The surface this minibinder covers is mostly helical, with nonpolar side chains set among lysines and arginines and a short loop alongside. It belongs to an RNA polymerase sigma-70 factor of Bacteroides expansion family 1, from Sphingobacteriaceae, possibly a single domain of it. The binder meets it chiefly through its first and third helices. Every structure and binding change here is computed, and none is measured.

Target sequence: MGTKCTLSDITLTEQLKLGSHLAYTEIYERYFGILYVHACKRMYNHEDARDLVQETFFNLWTRREHLIPEKGVAPYLYRSVRNGLIDLMSKQSICSKYITSLSELSKCSVSITDYPIREHQLAAIIEKEIDALSPRMREVFILSRKQYLSHKEIAEQLHTSELTVKTQIKQALRILRGKLSLIAYLAVLFRIY

Starting binder: SDITLAQNLQKGVDFLQAYAAYDDAATKKEYKKFTKANKKFLKQRKAKLKKTKNKEDRADYKNEIAVGKEMARLFKILLKL

This is the structural model for those sequences.
């Protein structure tokens, strides 16, 4: 990752521990864009993503004495963004067994790189999110995806229009896929470190 | 030409963004771009792993390979949903 460096990340981390503002600025310039991309492409709210990355760098400065120069700064930065994303999801009421498990693991020094999310765990997350849909949206989604009714059949059964059914299915899929994308992104971040 | 980990991750994020927007045409387009880049990335890293003796470099290449494989696996699962 740092392929254009006149100073190594190890050297910059040593200088940062000693209070070098120049080292801090260089680290910021190297990592802000990458971390911002990793943090915010999932979220519609770019301000939250920017705040997360800026807070990560504020904490890097404040806690600089705890850094391990031999490892460089990257492990700290990626873990900080990962933990911040978990916290952000908790505040947005995106609660699932997987997110709770990631939050608990992030408080320990244990790596989870050997325990990738499995298809049945992802399926369980999906079922929980279906249960969290509004009653009407959930009803329409279940009839379509679990009972395989056509839009026309659903509309007849629920005494509504085919257009309404189509719209409600689209809305349900946007909600579900938005949350699944975030979970997949976090799973990839945990794989890195 | 080597594809960096960051560049490969960007391709994965582009797919996830299209998938989250519920745009089937964009999702297909970004999945093709990701698959092409990830295949090349994995091939490059596996070749480097074979030639490298340094233990720390080998661990980094193994980790990068694992990331590319995990993205490929997860995205196939997402496409079923």
């Amino acid at each position: 990752m740092g392929t254009k460096c006149t100073l190594s990340d190890i050297t910059l981390t040593e200088q940062l521990k000693l209070g070098s503002h120049l080292a801090y600025t260089e680290i910021y310039e190297r990592y802000f864009g990458i971390l911002y991309v990793h943090a915010c492409k999932r979220m519609y709210n770019h301000e939250d993503a920017r705040d997360l990355v800026q807070e990560t760098f504020f904490n890097l400065w404040t806690r600089r004495e705890h850094l391990i120069p031999e490892k460089g700064v990257a492990p700290y930065l990626y873990r900080s963004v990962r933990n911040g994303l978990i916290d952000l999801m908790s505040k947005q009421s995106i609660c699932s067994k997987y997110i709770t498990s990631l939050s608990e693991l992030s408080k320990c020094s244990v790596s989870i790189t050997d325990y990738p999310i499995r298809e049945h765990q992802l399926a369980a997350i999906i079922e929980k999110e279906i249960d969290a849909l509004s009653p009407r949206m959930r009803e329409v989604f279940i009839l379509s995806r679990k009972q395989y009714l056509s839009h026309k059949e659903i509309a007849e059964q629920l005494h509504t229009s085919e257009l309404t059914v189509k719209t409600q299915i689209k809305q349900a899929l946007r909600i579900l896929r938005g949350k699944l994308s975030l979970i997949a992104y976090l799973a990839v971040l945990f794989r890195i470190y | 030409s080597d594809i960096t980990l960051a560049q490969n991750l960007q391709k994965g994020v582009d797919f996830l963004q299209a998938y989250a927007a519920y745009d089937d045409a964009a999702t297909k387009k970004e999945y093709k771009k990701f698959t092409k880049a990830n295949k090349k990335f994995l091939k490059q890293r596996k070749a480097k792993l074979k030639k490298t003796k340094n233990k720390e470099d080998r661990a980094d290449y193994k980790n990068e390979i694992a990331v590319g494989k995990e993205m490929a696996r997860l995205f196939k699962i997402l496409l079923k949903l």

Each trial changes the binder and is compared with the parent sequence, the best design up to that point.

Before Ala21Lys + Glu70Val + Lys80Tyr goes on the order sheet, does it hurt binding? Prediction: yes, badly. In the parent sequence, Glu70 on helix 3 rests against target Arg191, while Ala21 and Lys80 only graze target Arg174 and Glu119. The variant cannot be placed reliably, so its contacts are unknown, but all three changes plausibly spoil a charge match.

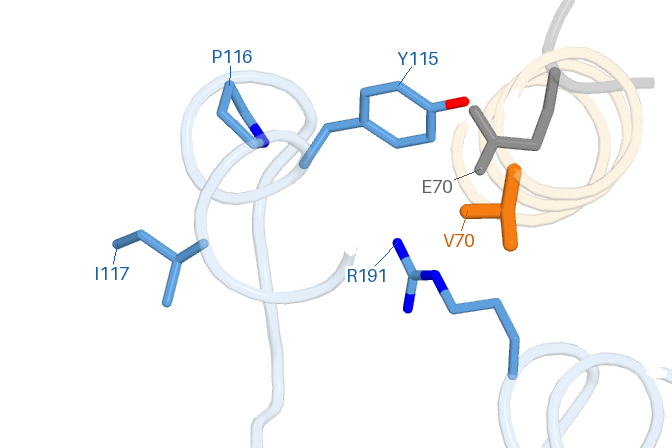
Glu70Val near target Pro116, Ile117 and Arg191, with the old side chain gray, the new one orange and target residues blue. Only one of the repeated predictions is pictured each time, with dashes for its possible hydrogen bonds; a bond that most other predictions lack is treated as absent in the text.

Would Val13Ile + Tyr19Leu be a step backward? Prediction: yes, a long one. On helix 1, Val13 sits against target Lys41 and Tyr185, and Tyr19 lies on target Arg177. No dependable complex emerges. Isoleucine may crowd its site, or leucine may be a poor substitute for a flat ring against arginine.

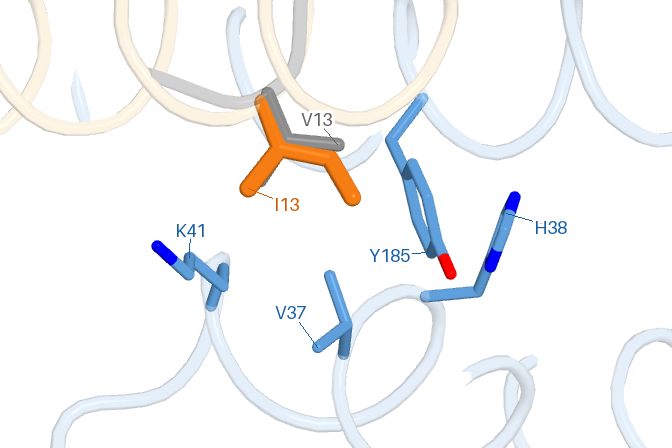
Val13Ile laid onto the parent's pose, with target His38, Lys41 and Tyr185.

True or false: Tyr22Asp + Glu70Met strengthens binding. Prediction: false; it is essentially unchanged. The loop residue Tyr22 spans target Lys170, Leu173, Arg174 and Arg177, whereas aspartate keeps Arg174 and forms a salt bridge with Arg177. Met70 extends beyond target Arg191 to Ala187 and Val188. The binder shifts, losing backbone hydrogen bonds at its Leu16 and Arg73, so gains and losses may cancel. The parent sequence stays.

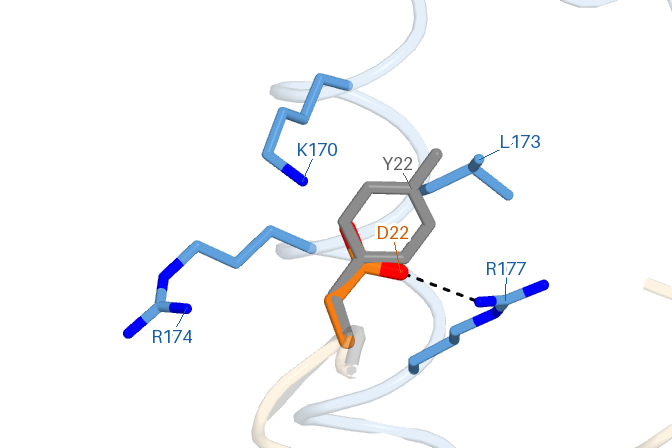
Tyr22Asp with target Lys170, Leu173, Arg174 and Arg177, the old binder laid onto the new pose.

Is it true that Arg73Lys + Leu81Phe leaves binding unaffected? Prediction: no, it drops. Arg73 on helix 3 donates a hydrogen bond to the backbone of target Ile117, and the terminal Leu81 touches target Ile126. The variant's placement is uncertain. Lysine might miss that bond, or phenylalanine might fit less well than leucine.

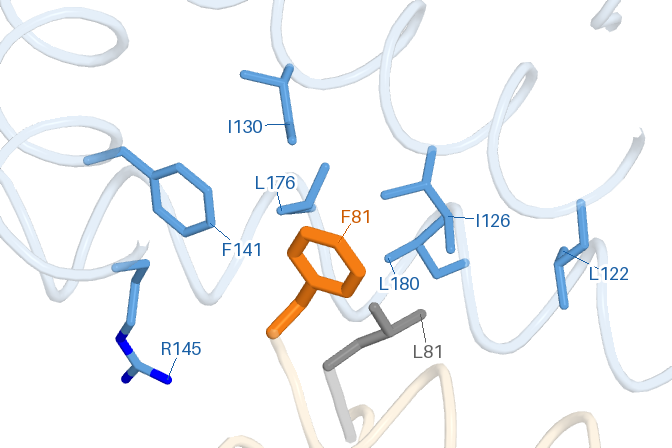
Leu81Phe among target Leu122, Ile126, Phe141, Leu176 and Leu180.

Before we order Asp14Lys + Tyr19Trp, does it cost us binding? Prediction: yes, binding suffers. Asp14 on helix 1 forms a salt bridge with target Lys41, so lysine there probably turns attraction into repulsion. Tryptophan also enlarges the ring beside target Arg177. With no trustworthy structure, the effects cannot be separated.

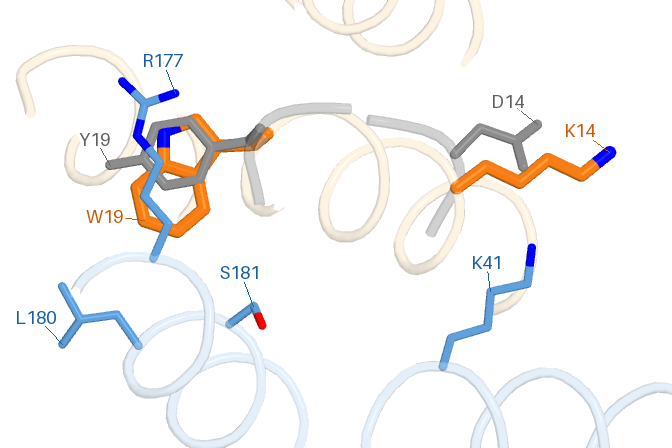
Tyr19Trp and Asp14Lys with target Lys41, Arg177, Leu180 and Ser181.

Would Ala6Arg + Arg73Asp set the binder back? Prediction: yes, binding worsens. Position 6 on helix 1 makes no lasting contact before or after. Asp73 gives up the hydrogen bond to target Ile117, which a carboxylate cannot donate. The binder moves, gaining a salt bridge from its Glu70 to target Arg191 but losing the backbone bond from its Leu16 to target Ser181. The lost bonds may outweigh the gain.

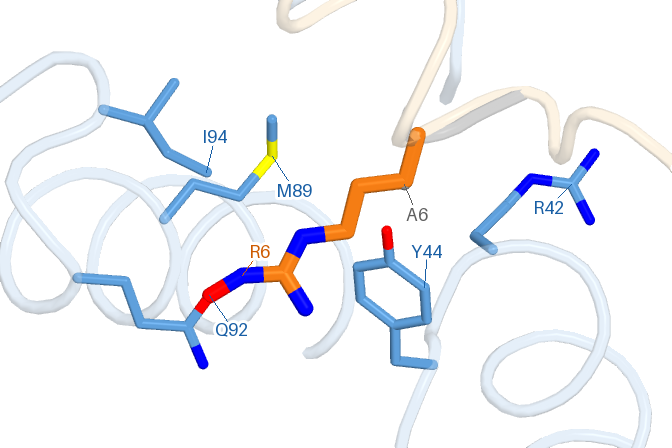
Ala6Arg with target Arg42, Tyr44 and Ile94, the old binder laid onto the new pose.

True or false: Gln17Asn + Tyr19Trp + Glu70Met tightens binding. Prediction: false; it gets weaker. Gln17 on helix 1 only brushes target Lys41, while Asn17 meets target Ile94. Trp19 hydrogen-bonds to target Arg177 through backbone and reaches Leu180 and Ser181; Met70 touches target Ile117, Val188 and Arg191. The binder shifts, however, and its Val13, Leu16 and Tyr22 each give up an interaction. New contacts apparently need not repay the loss of old ones.

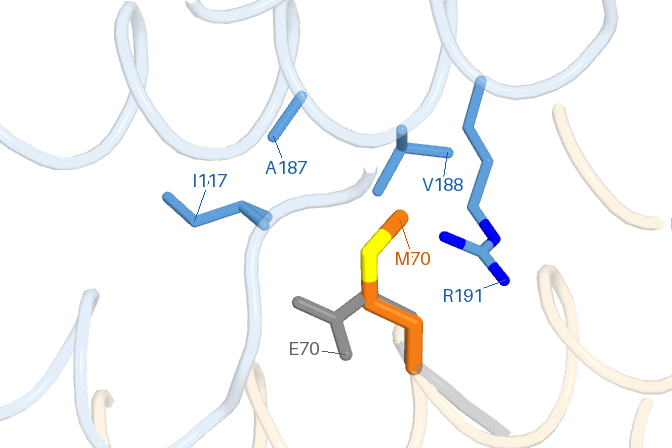
Glu70Met with target Ile117, Val188 and Arg191, the old binder laid onto the new pose.

Would Leu9Tyr + Gln10Leu + Tyr19Asp leave binding as it is? Prediction: no, it falls. Along helix 1, Leu9 nestles against target His38 and Ile192, and Gln10 skims target Val37 and Lys41. The variant finds no convincing position. Aspartate could complement target Arg177 in charge, but it removes the ring at 19, and tyrosine may be too bulky at 9.

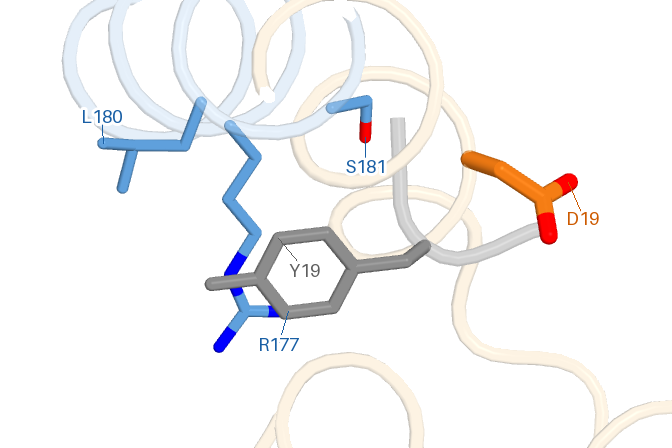
Tyr19Asp laid onto the parent's pose, with target Arg177, Leu180 and Ser181.

Before Tyr19Met + Ala20Trp + Leu81Glu is ordered, does it harm binding? Prediction: yes, severely. Ala20 on helix 1 lies just within reach of target Arg174, Arg177, Gly178 and Ser181, where tryptophan may not fit. Methionine removes the neighboring ring, and Glu81 replaces a nonpolar contact with target Ile126 by a charge. Any of these could contribute, as the modelled complex is unreliable.

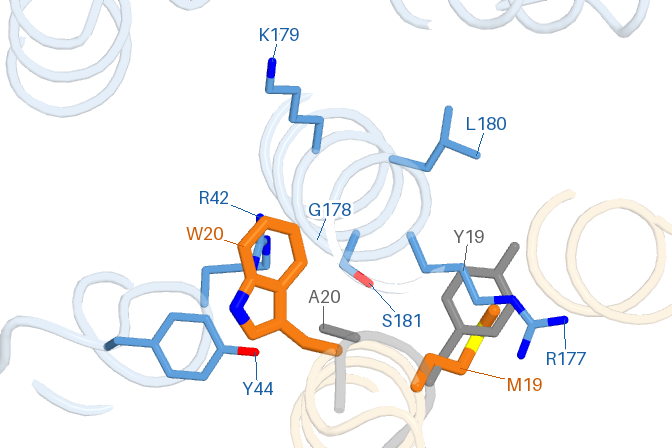
Ala20Trp and Tyr19Met laid onto the parent's pose, with target Arg177, Gly178 and Ser181.

Is Leu5Phe + Tyr22Leu + Lys80Arg a step backward? Prediction: yes, binding weakens. On helix 1, Phe5 reaches target Ile192, where leucine has no stable contact. Leu22 keeps target Leu173, Arg174 and Arg177 but loses Lys170, and Arg80, like lysine, only grazes target Glu119. The binder's Leu16 again loses its bond to target Ser181. Perhaps leucine offers this basic patch neither tyrosine's breadth nor aspartate's charge.

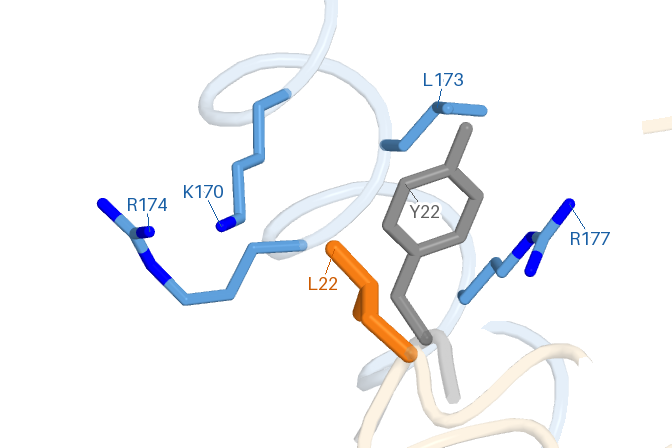
Tyr22Leu with target Lys170, Leu173, Arg174 and Arg177.

True or false: Val13Leu + Glu70Arg + Met71Trp improves binding. Prediction: false; it declines. Met71 on helix 3 rests on target Val188, and tryptophan may overfill that space. Arg70 would bring positive charge toward target Arg191, while Leu13 adds bulk near target Tyr185. These remain guesses, since the variant has no settled placement.

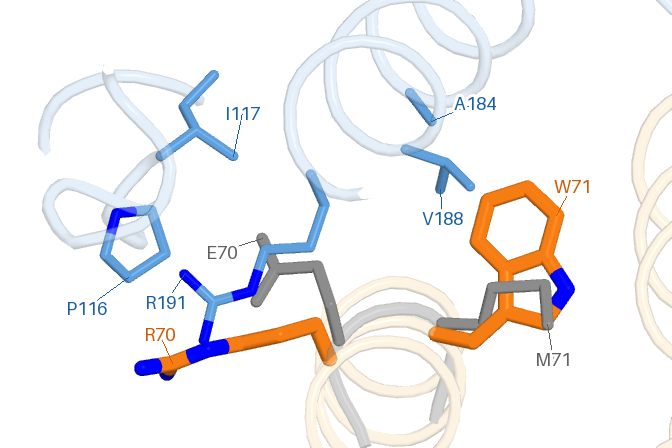
Glu70Arg and Met71Trp laid onto the parent's pose, with target Ile117, Val188 and Arg191.

Is it true that Gln10Arg + Asn63Tyr + Val67Gln makes no difference to binding? Prediction: no, it drops sharply. On helix 3, Val67 sits against target Arg191 and Ile192, which Asn63 only skims. No credible complex results. Glutamine may be too polar at 67, tyrosine too large at 63, or Arg10 repelled by target Lys41.

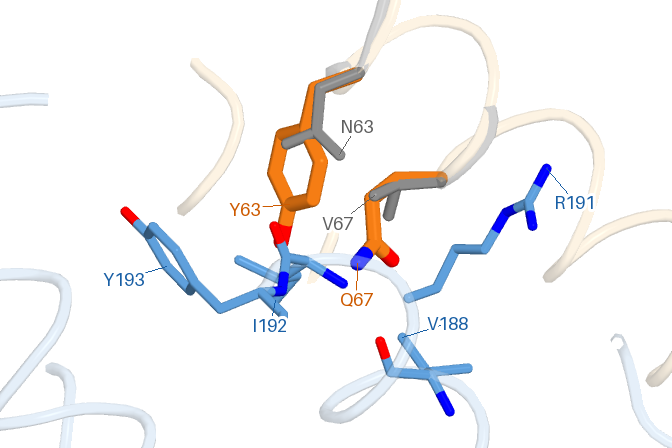
Asn63Tyr and Val67Gln laid onto the parent's pose, with target Val188, Arg191 and Ile192.

Before we commit to Leu16Phe + Val67Leu + Leu78Arg, does it hurt binding? Prediction: yes, greatly. Leu16 on helix 1 lies against target Ser181 and Tyr185, and Leu78 on helix 3 against target Leu180. The variant's position is unresolved. Larger side chains at 16 and 67 may pry the surfaces apart, and Arg78 could put a charge in a greasy site.

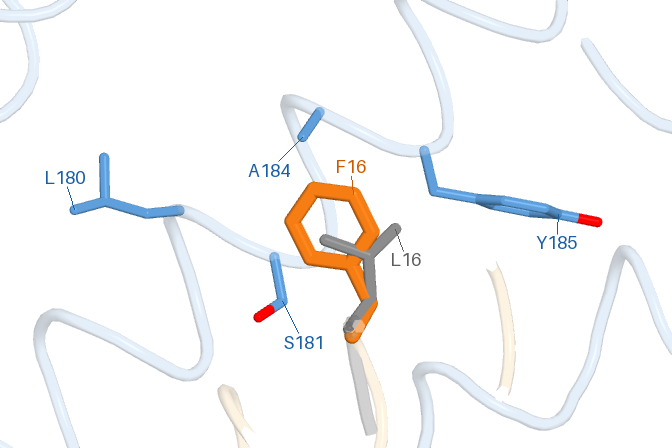
Leu16Phe laid onto the parent's pose, with target Ser181, Ala184 and Tyr185.

Would Gln17Asn + Asp24Glu be a step backward? Prediction: no, a step forward. Asn17 now rests on target His38, and Glu24 on helix 2 keeps aspartate's salt bridge with target Arg177. The binder's Leu9 gains target Ile34, while its Val13 loses target Lys41. Glutamate's extra length may ease the bridge, but neither change is isolated, and Asn17 also appears in an earlier losing variant. Both changes enter the parent sequence.

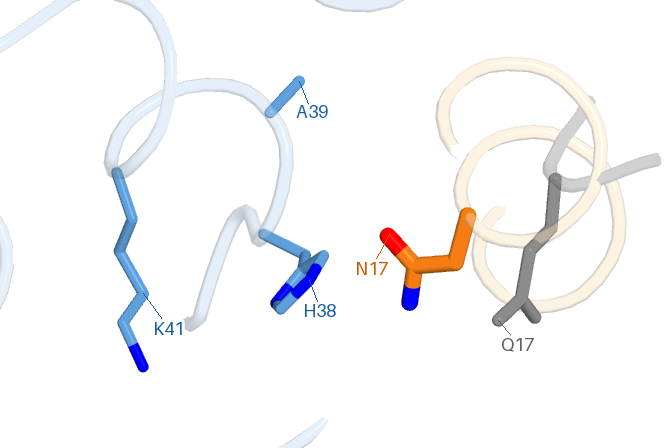
Gln17Asn with target His38, Ala39 and Lys41.

True or false: Tyr19Phe + Glu70Trp + Ile77Lys strengthens binding. Prediction: true, by a wide margin. Phe19 keeps a ring on target Arg177. Where Glu70 meets only target Arg191, tryptophan also covers Pro116, Ile117, Ala187 and Val188, and hydrogen-bonds to the Ile117 backbone, a bond the binder's Arg73 gives up. Lys77 on helix 3 retains isoleucine's contacts with target Glu119 and Leu122, adding a complementary charge. The binder shifts, bringing its Leu5 onto target Ile192 and its Leu9 onto Leu189 and Tyr193. Trp70 looks the likeliest contributor, though it is not tested alone. All three changes are kept.

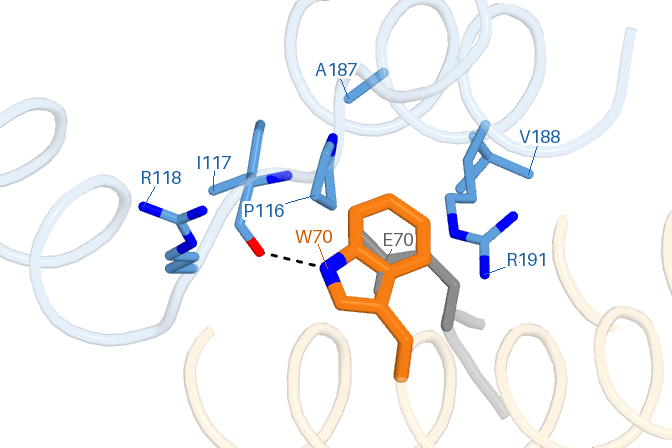
Glu70Trp with target Pro116, Ile117, Ala187, Val188 and Arg191.

The best design therefore carries Gln17Asn + Tyr19Phe + Asp24Glu + Glu70Trp + Ile77Lys. Its interface is modelled with confidence, and its predicted binding is far better than the starting binder's.

Final binder: SDITLAQNLQKGVDFLNAFAAYDEAATKKEYKKFTKANKKFLKQRKAKLKKTKNKEDRADYKNEIAVGKWMARLFKKLLKL

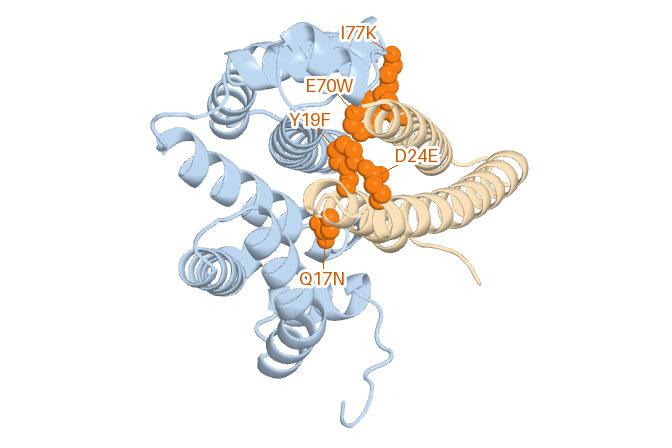
The final complex, with the target pale blue, the binder pale orange and side chains that differ from the start as orange spheres.

So what does this target want? The predictions favor a nonpolar core from binder Leu9, Val13, Leu16, Val67 and Met71 against target Tyr185, Val188 and Ile192, extended by binder Leu78 and Leu81 at target Leu180. They favor tryptophan at 70, bridging the target's Ile117 loop and its Arg191 helix. Around target Arg177, they favor a six-membered ring at 19, an acid at 24 and tyrosine at 22, where aspartate may be tolerated. Near target Glu119, they favor binder Arg73 and Lys77, and near target Arg42, Asn17.

Since changes always come in groups, the warnings are tentative. The predictions argue against enlarging the core residues or Ala20, charging positions 78 or 81, aiming positive side chains at target Lys41 or Arg191, and losing the backbone hydrogen bond between binder Leu16 and target Ser181.